# Substitutions in a nanobody designed against a Linum S-protein homolog

The starting design is a nanobody (VHH) that lays its CDR3 along a strand of the target, an S-protein homolog from Linum.

Target sequence: MAAVHKNLLPAVVLATALIVMAHPSTQKTIQITNKLSSKILIVHCGCQHVDLGGRTVEIDANYEWSFVPDTFGWSVFRCNLTVEDKRLSLVTFDKAKYHKELNFNYWVVYDDGVYGTDSIGIGERFIGGWK

Starting design: QVQLQESGGGLVQAGGSLRLSCTTSGLTGLRYTLSWFRQAPGEEREFVGAIVGSNGRTDYADSVKGRFTISRDNAKNTFYLQMNSLKTEDTAVYYCAALVIYTGGSITLSAYWGQGTQVTVSS

Structure prediction before any mutation:
Amino acid sequence: MAAVHKNLLPAVVLATALIVMAHPSTQKTIQITNKLSSKILIVHCGCQHVDLGGRTVEIDANYEWSFVPDTFGWSVFRCNLTVEDKRLSLVTFDKAKYHKELNFNYWVVYDDGVYGTDSIGIGERFIGGWK
Amino acid sequence: QVQLQESGGGLVQAGGSLRLSCTTSGLTGLRYTLSWFRQAPGEEREFVGAIVGSNGRTDYADSVKGRFTISRDNAKNTFYLQMNSLKTEDTAVYYCAALVIYTGGSITLSAYWGQGTQVTVSS
Repeated sequence: MAAVHKNLLPAVVLATALIVMAHPSTQKTIQITNKLSSKILIVHCGCQHVDLGGRTVEIDANYEWSFVPDTFGWSVFRCNLTVEDKRLSLVTFDKAKYHKELNFNYWVVYDDGVYGTDSIGIGERFIGGWK
Repeated sequence: QVQLQESGGGLVQAGGSLRLSCTTSGLTGLRYTLSWFRQAPGEEREFVGAIVGSNGRTDYADSVKGRFTISRDNAKNTFYLQMNSLKTEDTAVYYCAALVIYTGGSITLSAYWGQGTQVTVSS
């Protein structure tokens, strides 16, 4: 029963499925893209009790992760971004914010700073500059 | 496949001690954090404590610090919650959970839960 509805509405859970069928429509993906003109980006993200580790992101490359939010630990993700000696720390997902209304939250790193998903999920807004 | 089973719950008098066990399978070679949660009737599930599988670092909720200790026995694939100086407020169903990081290709975070074990602290 639940499997039949998955293909018709991929972004919306329409069936009382076992956990597997509801998961794709409630799964969140967070993506960070390096759009710097000439530098590599170092990213270190995590949340309560989960450290995703440091990662080098080449120009035009993406770093992304997926999870199904629940009440126990995946409510806020934070990332430290480093370009050479410049740093920026940002919240890339907060369950208490509009981020939970979007299945895909993206952040783009430019030479002047970071841009991210706006509250309607179709635009980008400036989040912050390098420190 | 990751599986978790709690055991060791039961009835204990206030001031007493109890040790819960979480037997795990399917975690070998994975990056994970083992956590204990509890849920009293009519309340939301609350964090109790965690241990990181790779380095053994632990963290605890303020309400249990100094009374509860998480440890592990890698040879038995078992993690423990030692509960000392128990209070009636500690009465709850206790759950073991594994928070697993899969890193092949895209990163995926998954949670796996045990069935729970009842702890009842009587006055």

All structures and binding outcomes here are computed predictions, not measurements. Numbering is sequential along each chain, with no antibody scheme, and residues are the binder's unless marked as the target's.

In CDR3, I107 and L109 form backbone hydrogen bonds with target S66. I107 rests against target Y63 and W65, while L109 sits among target V50, L52, F67, W74 and F77. Framework F37 and W113 meet target F72, and T33, F47, A50 and D59 gather around target H49.

Each trial modifies the reference, the best design so far. Substitutions carry forward only where a new reference is declared.

## 1. Positions 33 and 104

Changing T to V at position 33 and G to S at position 104 leaves the binder about as sticky toward the target in the prediction. In CDR1, V33 trades a hydrogen bond to the target H49 backbone for packing against that residue, apparently an even exchange. Position 104 makes no lasting contact either way, and L109 loses target V50.

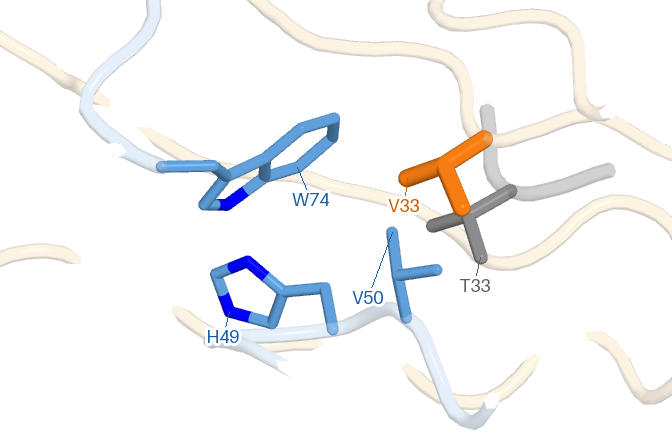
T to V at position 33, with the old side chain gray, the new one orange, and target H49, V50 and W74 blue. Dashes in these pictures mark polar contacts in a single prediction; some don't hold up in repeat predictions, and the text doesn't count them.

## 2. Position 99

Think of L to I at position 99 as neutral for predicted binding. This CDR3 residue keeps target V50 and exchanges target W74 for F72, so one aromatic neighbor plausibly compensates for the other.

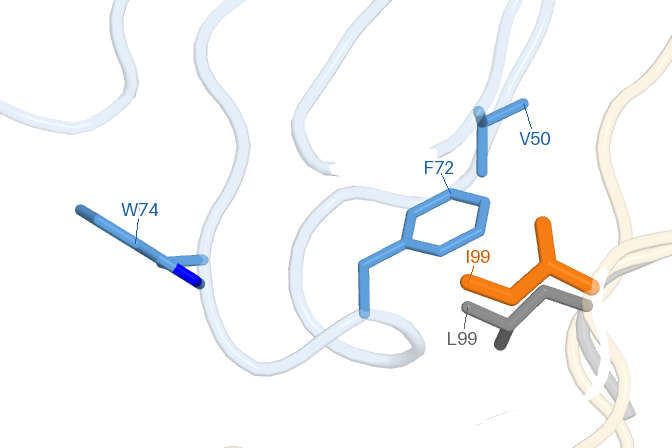
L to I at position 99, with target V50, F72 and W74.

## 3. Position 107

For I to W at position 107, the prediction is that binding is down. I107 lies against target Y63 and W65 while pairing with the strand, whereas the variant cannot be placed reliably. The indole may be too bulky for this arrangement.

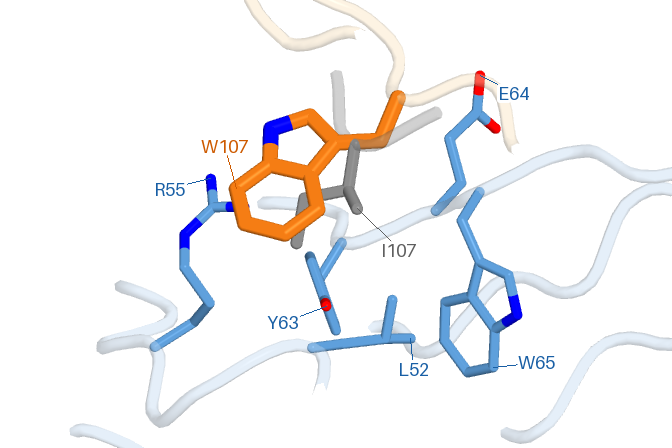
I to W at position 107, with target L52, R55, Y63, E64 and W65.

## 4. Position 50

The mutant with A to L at position 50 looks like a wash for predicted binding. In CDR2, A50 sits against target H49, but leucine only grazes target Q48 and H49. L109 loses target V50 and A111 loses target W74, without evident cost.

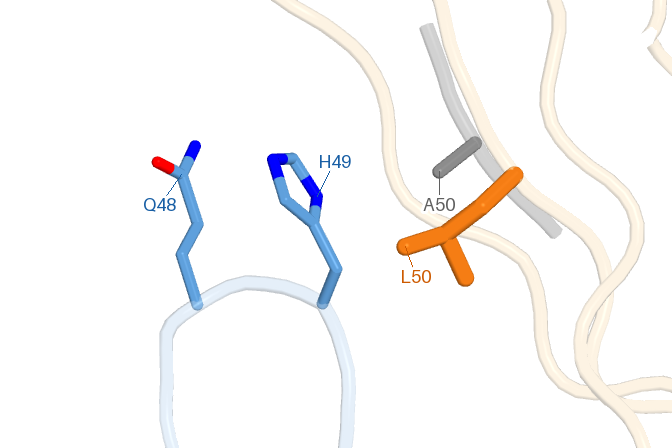
A to L at position 50, with target Q48 and H49.

## 5. Positions 99 and 109

The form with L to Y at position 99 and L to S at position 109 is predicted to perform far worse than the reference. Both leucines contact target V50 and W74, and no dependable pose emerges without them. Serine probably leaves the hydrophobic site around position 109 unfilled, though tyrosine may also crowd the interface.

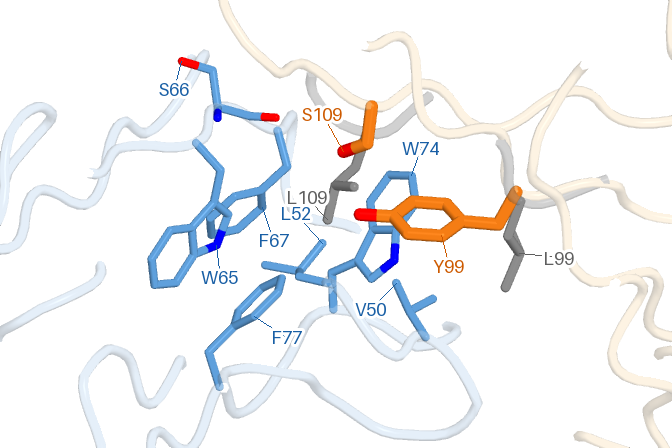
L to Y at position 99 and L to S at position 109, laid onto the reference pose, with target V50, L52, F67, W74 and F77.

## 6. Positions 33 and 99

Following T to V at position 33 and L to A at position 99, the complex shows improved predicted binding. V33 again replaces a hydrogen bond with packing at target H49, while A99 leaves target V50, keeps W74 and gains F72. Elsewhere, the G105 backbone bonds to target R55, and I107 reaches target L52 and R55. A smaller residue 99 may let CDR3 settle differently, but neither substitution is tested alone. This design becomes the reference.

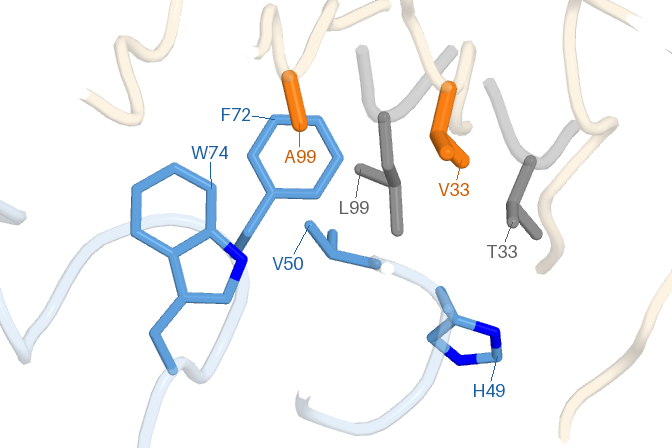
T to V at position 33 and L to A at position 99, with target H49, V50, F72 and W74.

## 7. Positions 106 and 111

Changing S to E at position 106 and A to V at position 111 is predicted to make the binder far less sticky. S106 hydrogen-bonds to target E64, and A111 nestles against target T71, F72 and W74. The variant has no trustworthy placement, so charge repulsion at 106 and crowding at 111 remain conjectures.

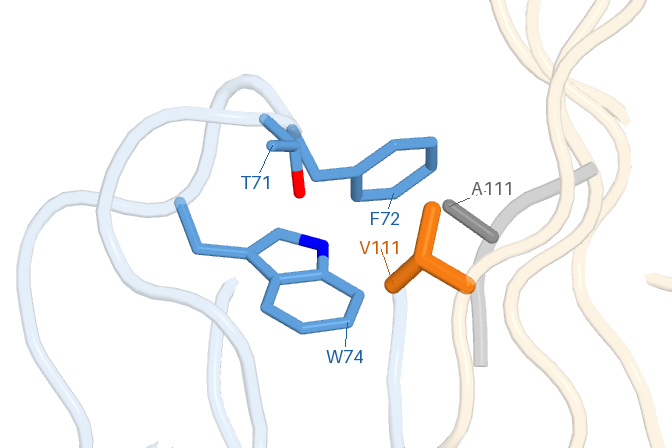
A to V at position 111, with target T71, F72 and W74.

## 8. Positions 103 and 105

Think of T to A at position 103 with G to V at position 105 as neutral for computed binding. Residue 103 only brushes target R55 in either form. Residue 105 bonds to that arginine through its backbone, which may explain why valine is tolerated.

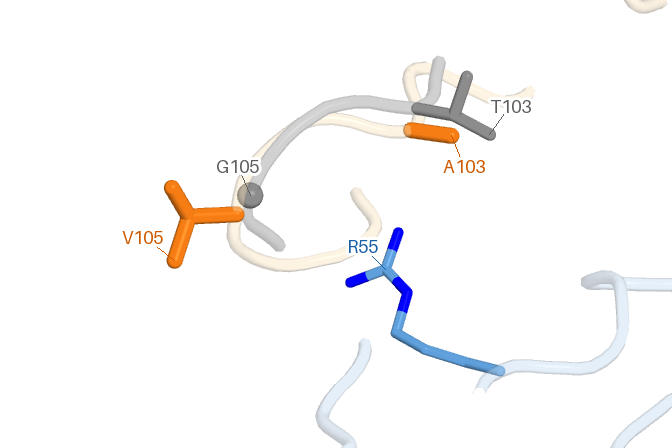
T to A at position 103 and G to V at position 105, with target R55.

## 9. Position 109

For L to Q at position 109, predicted binding is sharply down. Leucine fills the site lined by target V50, L52, F67, W74 and F77, and the glutamine variant finds no convincing pose. This single substitution shows that position 109 matters in its own right, probably because a polar amide is costly to bury among nonpolar side chains.

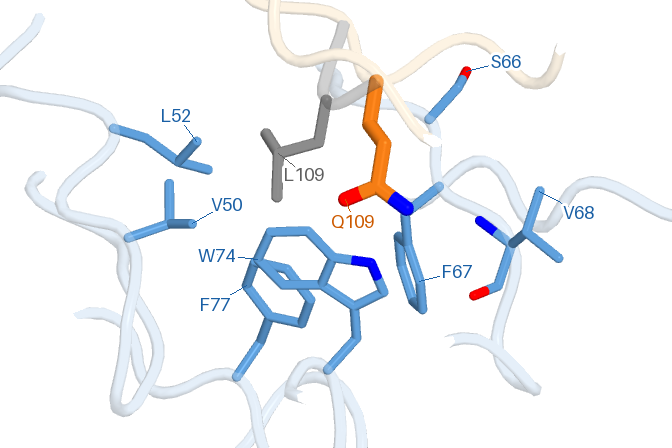
L to Q at position 109, with target V50, L52, F67, W74 and F77.

## 10. Position 105

The mutant with G to A at position 105 looks about level in predicted binding. The backbone hydrogen bond to target R55 survives, as it does with valine, although A111 loses target T71. Glycine appears dispensable here.

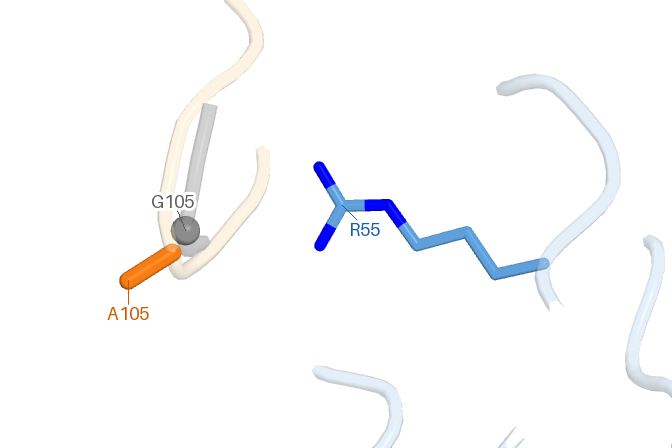
G to A at position 105, with target R55.

## 11. Position 103

Against the target, the form with T to D at position 103 is predicted to perform better than the reference. Threonine hardly reaches target R55, whereas aspartate forms a salt bridge with it, the likely source of the gain. R31 also adds a hydrogen bond to the target L52 backbone, while I107 loses target R55. This design becomes the reference.

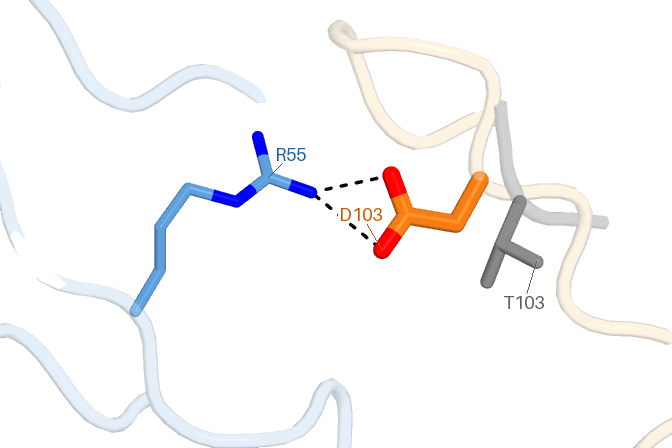
T to D at position 103, with target R55.

## 12. Positions 108 and 110

Following T to H at position 108 and S to W at position 110, the complex shows impaired predicted binding. H108 turns a glancing contact with target S66 into a hydrogen bond, and W110, like serine, only skims target W74. These contacts do not explain the decline.

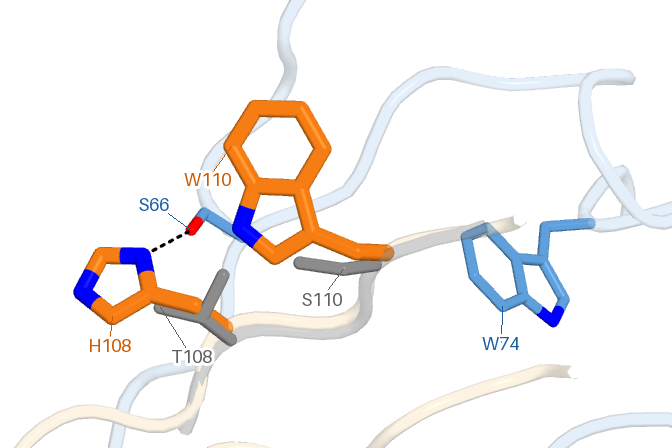
T to H at position 108 and S to W at position 110, with target S66 and W74.

## 13. Position 52

Changing V to R at position 52 is predicted to make the binder no more or less sticky. This CDR2 valine has no stable target contact, and arginine only brushes target H49, suggesting a peripheral position.

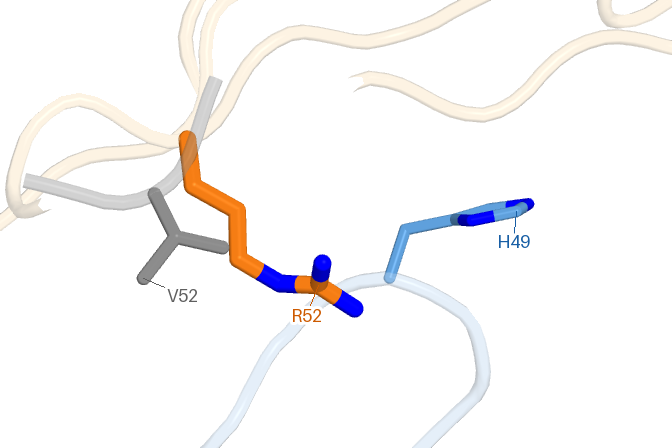
V to R at position 52, with target H49.

## 14. Positions 98 and 111

Think of A to M at position 98 with A to Y at position 111 as a downgrade to predicted binding. Residue 98 loses its faint contact with target F72, and Y111 keeps target F72 and W74 but loses T71. S35 and A99 also part from target F72, suggesting that bulk at either substituted position disturbs the fit around this loop.

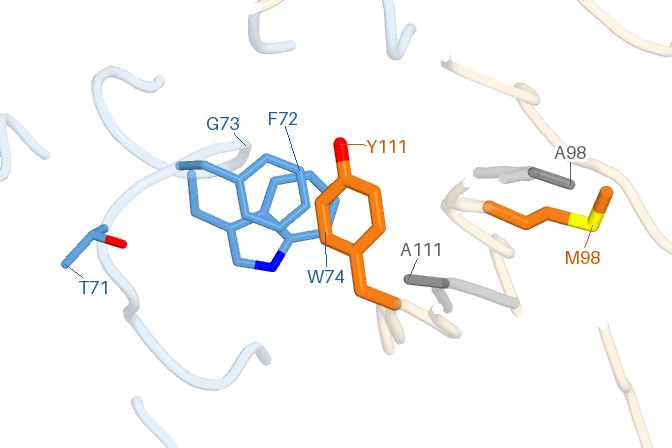
A to M at position 98 and A to Y at position 111, with target T71, F72, G73 and W74.

## 15. Positions 106 and 111

For S to D at position 106 with A to K at position 111, predicted binding is steeply down. D106 replaces a hydrogen bond to target E64 with a nearby like charge. K111 gains a salt bridge to target D70 but loses target T71 and F72, and S35, A97 and A99 lose that phenylalanine too. Repulsion, disrupted packing or both apparently outweigh the new ion pair.

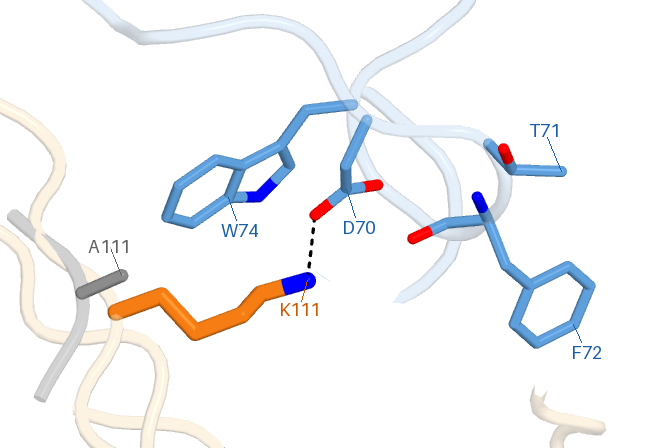
A to K at position 111, with target D70, T71, F72 and W74.

## 16. Positions 33 and 101

The mutant with V to M at position 33 and I to R at position 101 looks like a large step backward in predicted binding. V33 and I101 both lean on target V50, and the variant's placement is uncertain. Extra length or charge may suit this nonpolar spot poorly, but the two effects cannot be separated.

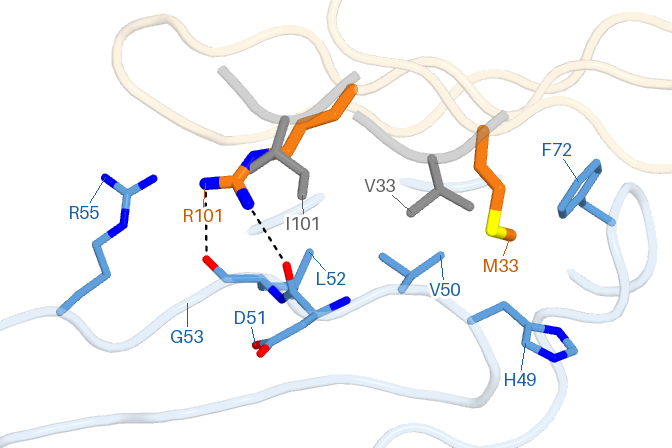
V to M at position 33 and I to R at position 101, with target H49, V50, D51 and L52.

## 17. Position 106

The form with S to G at position 106 is predicted to perform on a par with the reference. Glycine gives up the hydrogen bond and most contact with target E64. Losing that bond alone is therefore unlikely to explain trials 7 and 15.

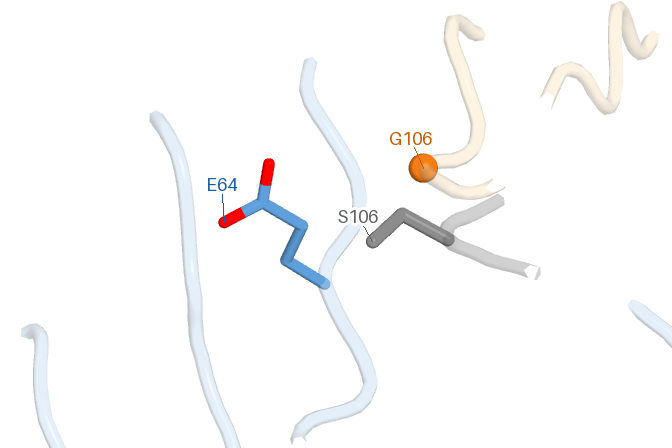
S to G at position 106, with target E64.

## 18. Positions 103 and 104

Following D to T at position 103 and G to S at position 104, the complex shows weaker predicted binding. The salt bridge with target R55 gives way to a backbone hydrogen bond, and I107 regains contact with that arginine. Residue 104 still has no steady partner, so trial 11 points to the lost charge as the likelier cause.

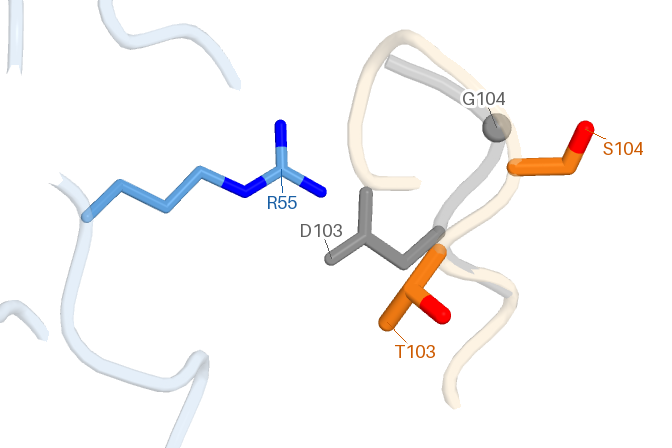
D to T at position 103 and G to S at position 104, with target R55.

## The final design and what the target favors

The best design is that of trial 11, carrying T to V at position 33, L to A at position 99 and T to D at position 103. Its predicted binding is far better than the starting design's, and its interface is modelled with moderate confidence.

Final design: QVQLQESGGGLVQAGGSLRLSCTTSGLTGLRYVLSWFRQAPGEEREFVGAIVGSNGRTDYADSVKGRFTISRDNAKNTFYLQMNSLKTEDTAVYYCAAAVIYDGGSITLSAYWGQGTQVTVSS

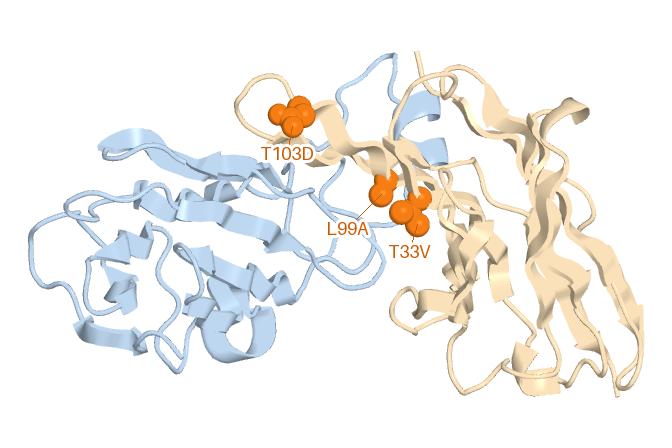
The final complex, with the target pale blue, the binder pale orange and side chains that differ from the start as orange spheres.

The predictions favor a CDR3 that pairs its backbone with target E64 and S66, placing isoleucine at 107 against target L52, Y63 and W65 and leucine at 109 among target L52, F67, W74 and F77. They also favor aspartate at 103 opposite target R55. The preferred design keeps small residues at 99 and 111 beside target F72 and W74, and aliphatic ones at 33 and 101 against target V50, although this evidence comes mainly from paired substitutions. Positions 50, 52 and 105 tolerate the changes tried without benefit.

The predictions disfavor a polar residue at 109 and tryptophan at 107. Less certainly, because the substitutions come in pairs, they argue against an acid at 106 beside target E64, arginine at 101, and anything at 111 large enough to disturb the packing around target F72.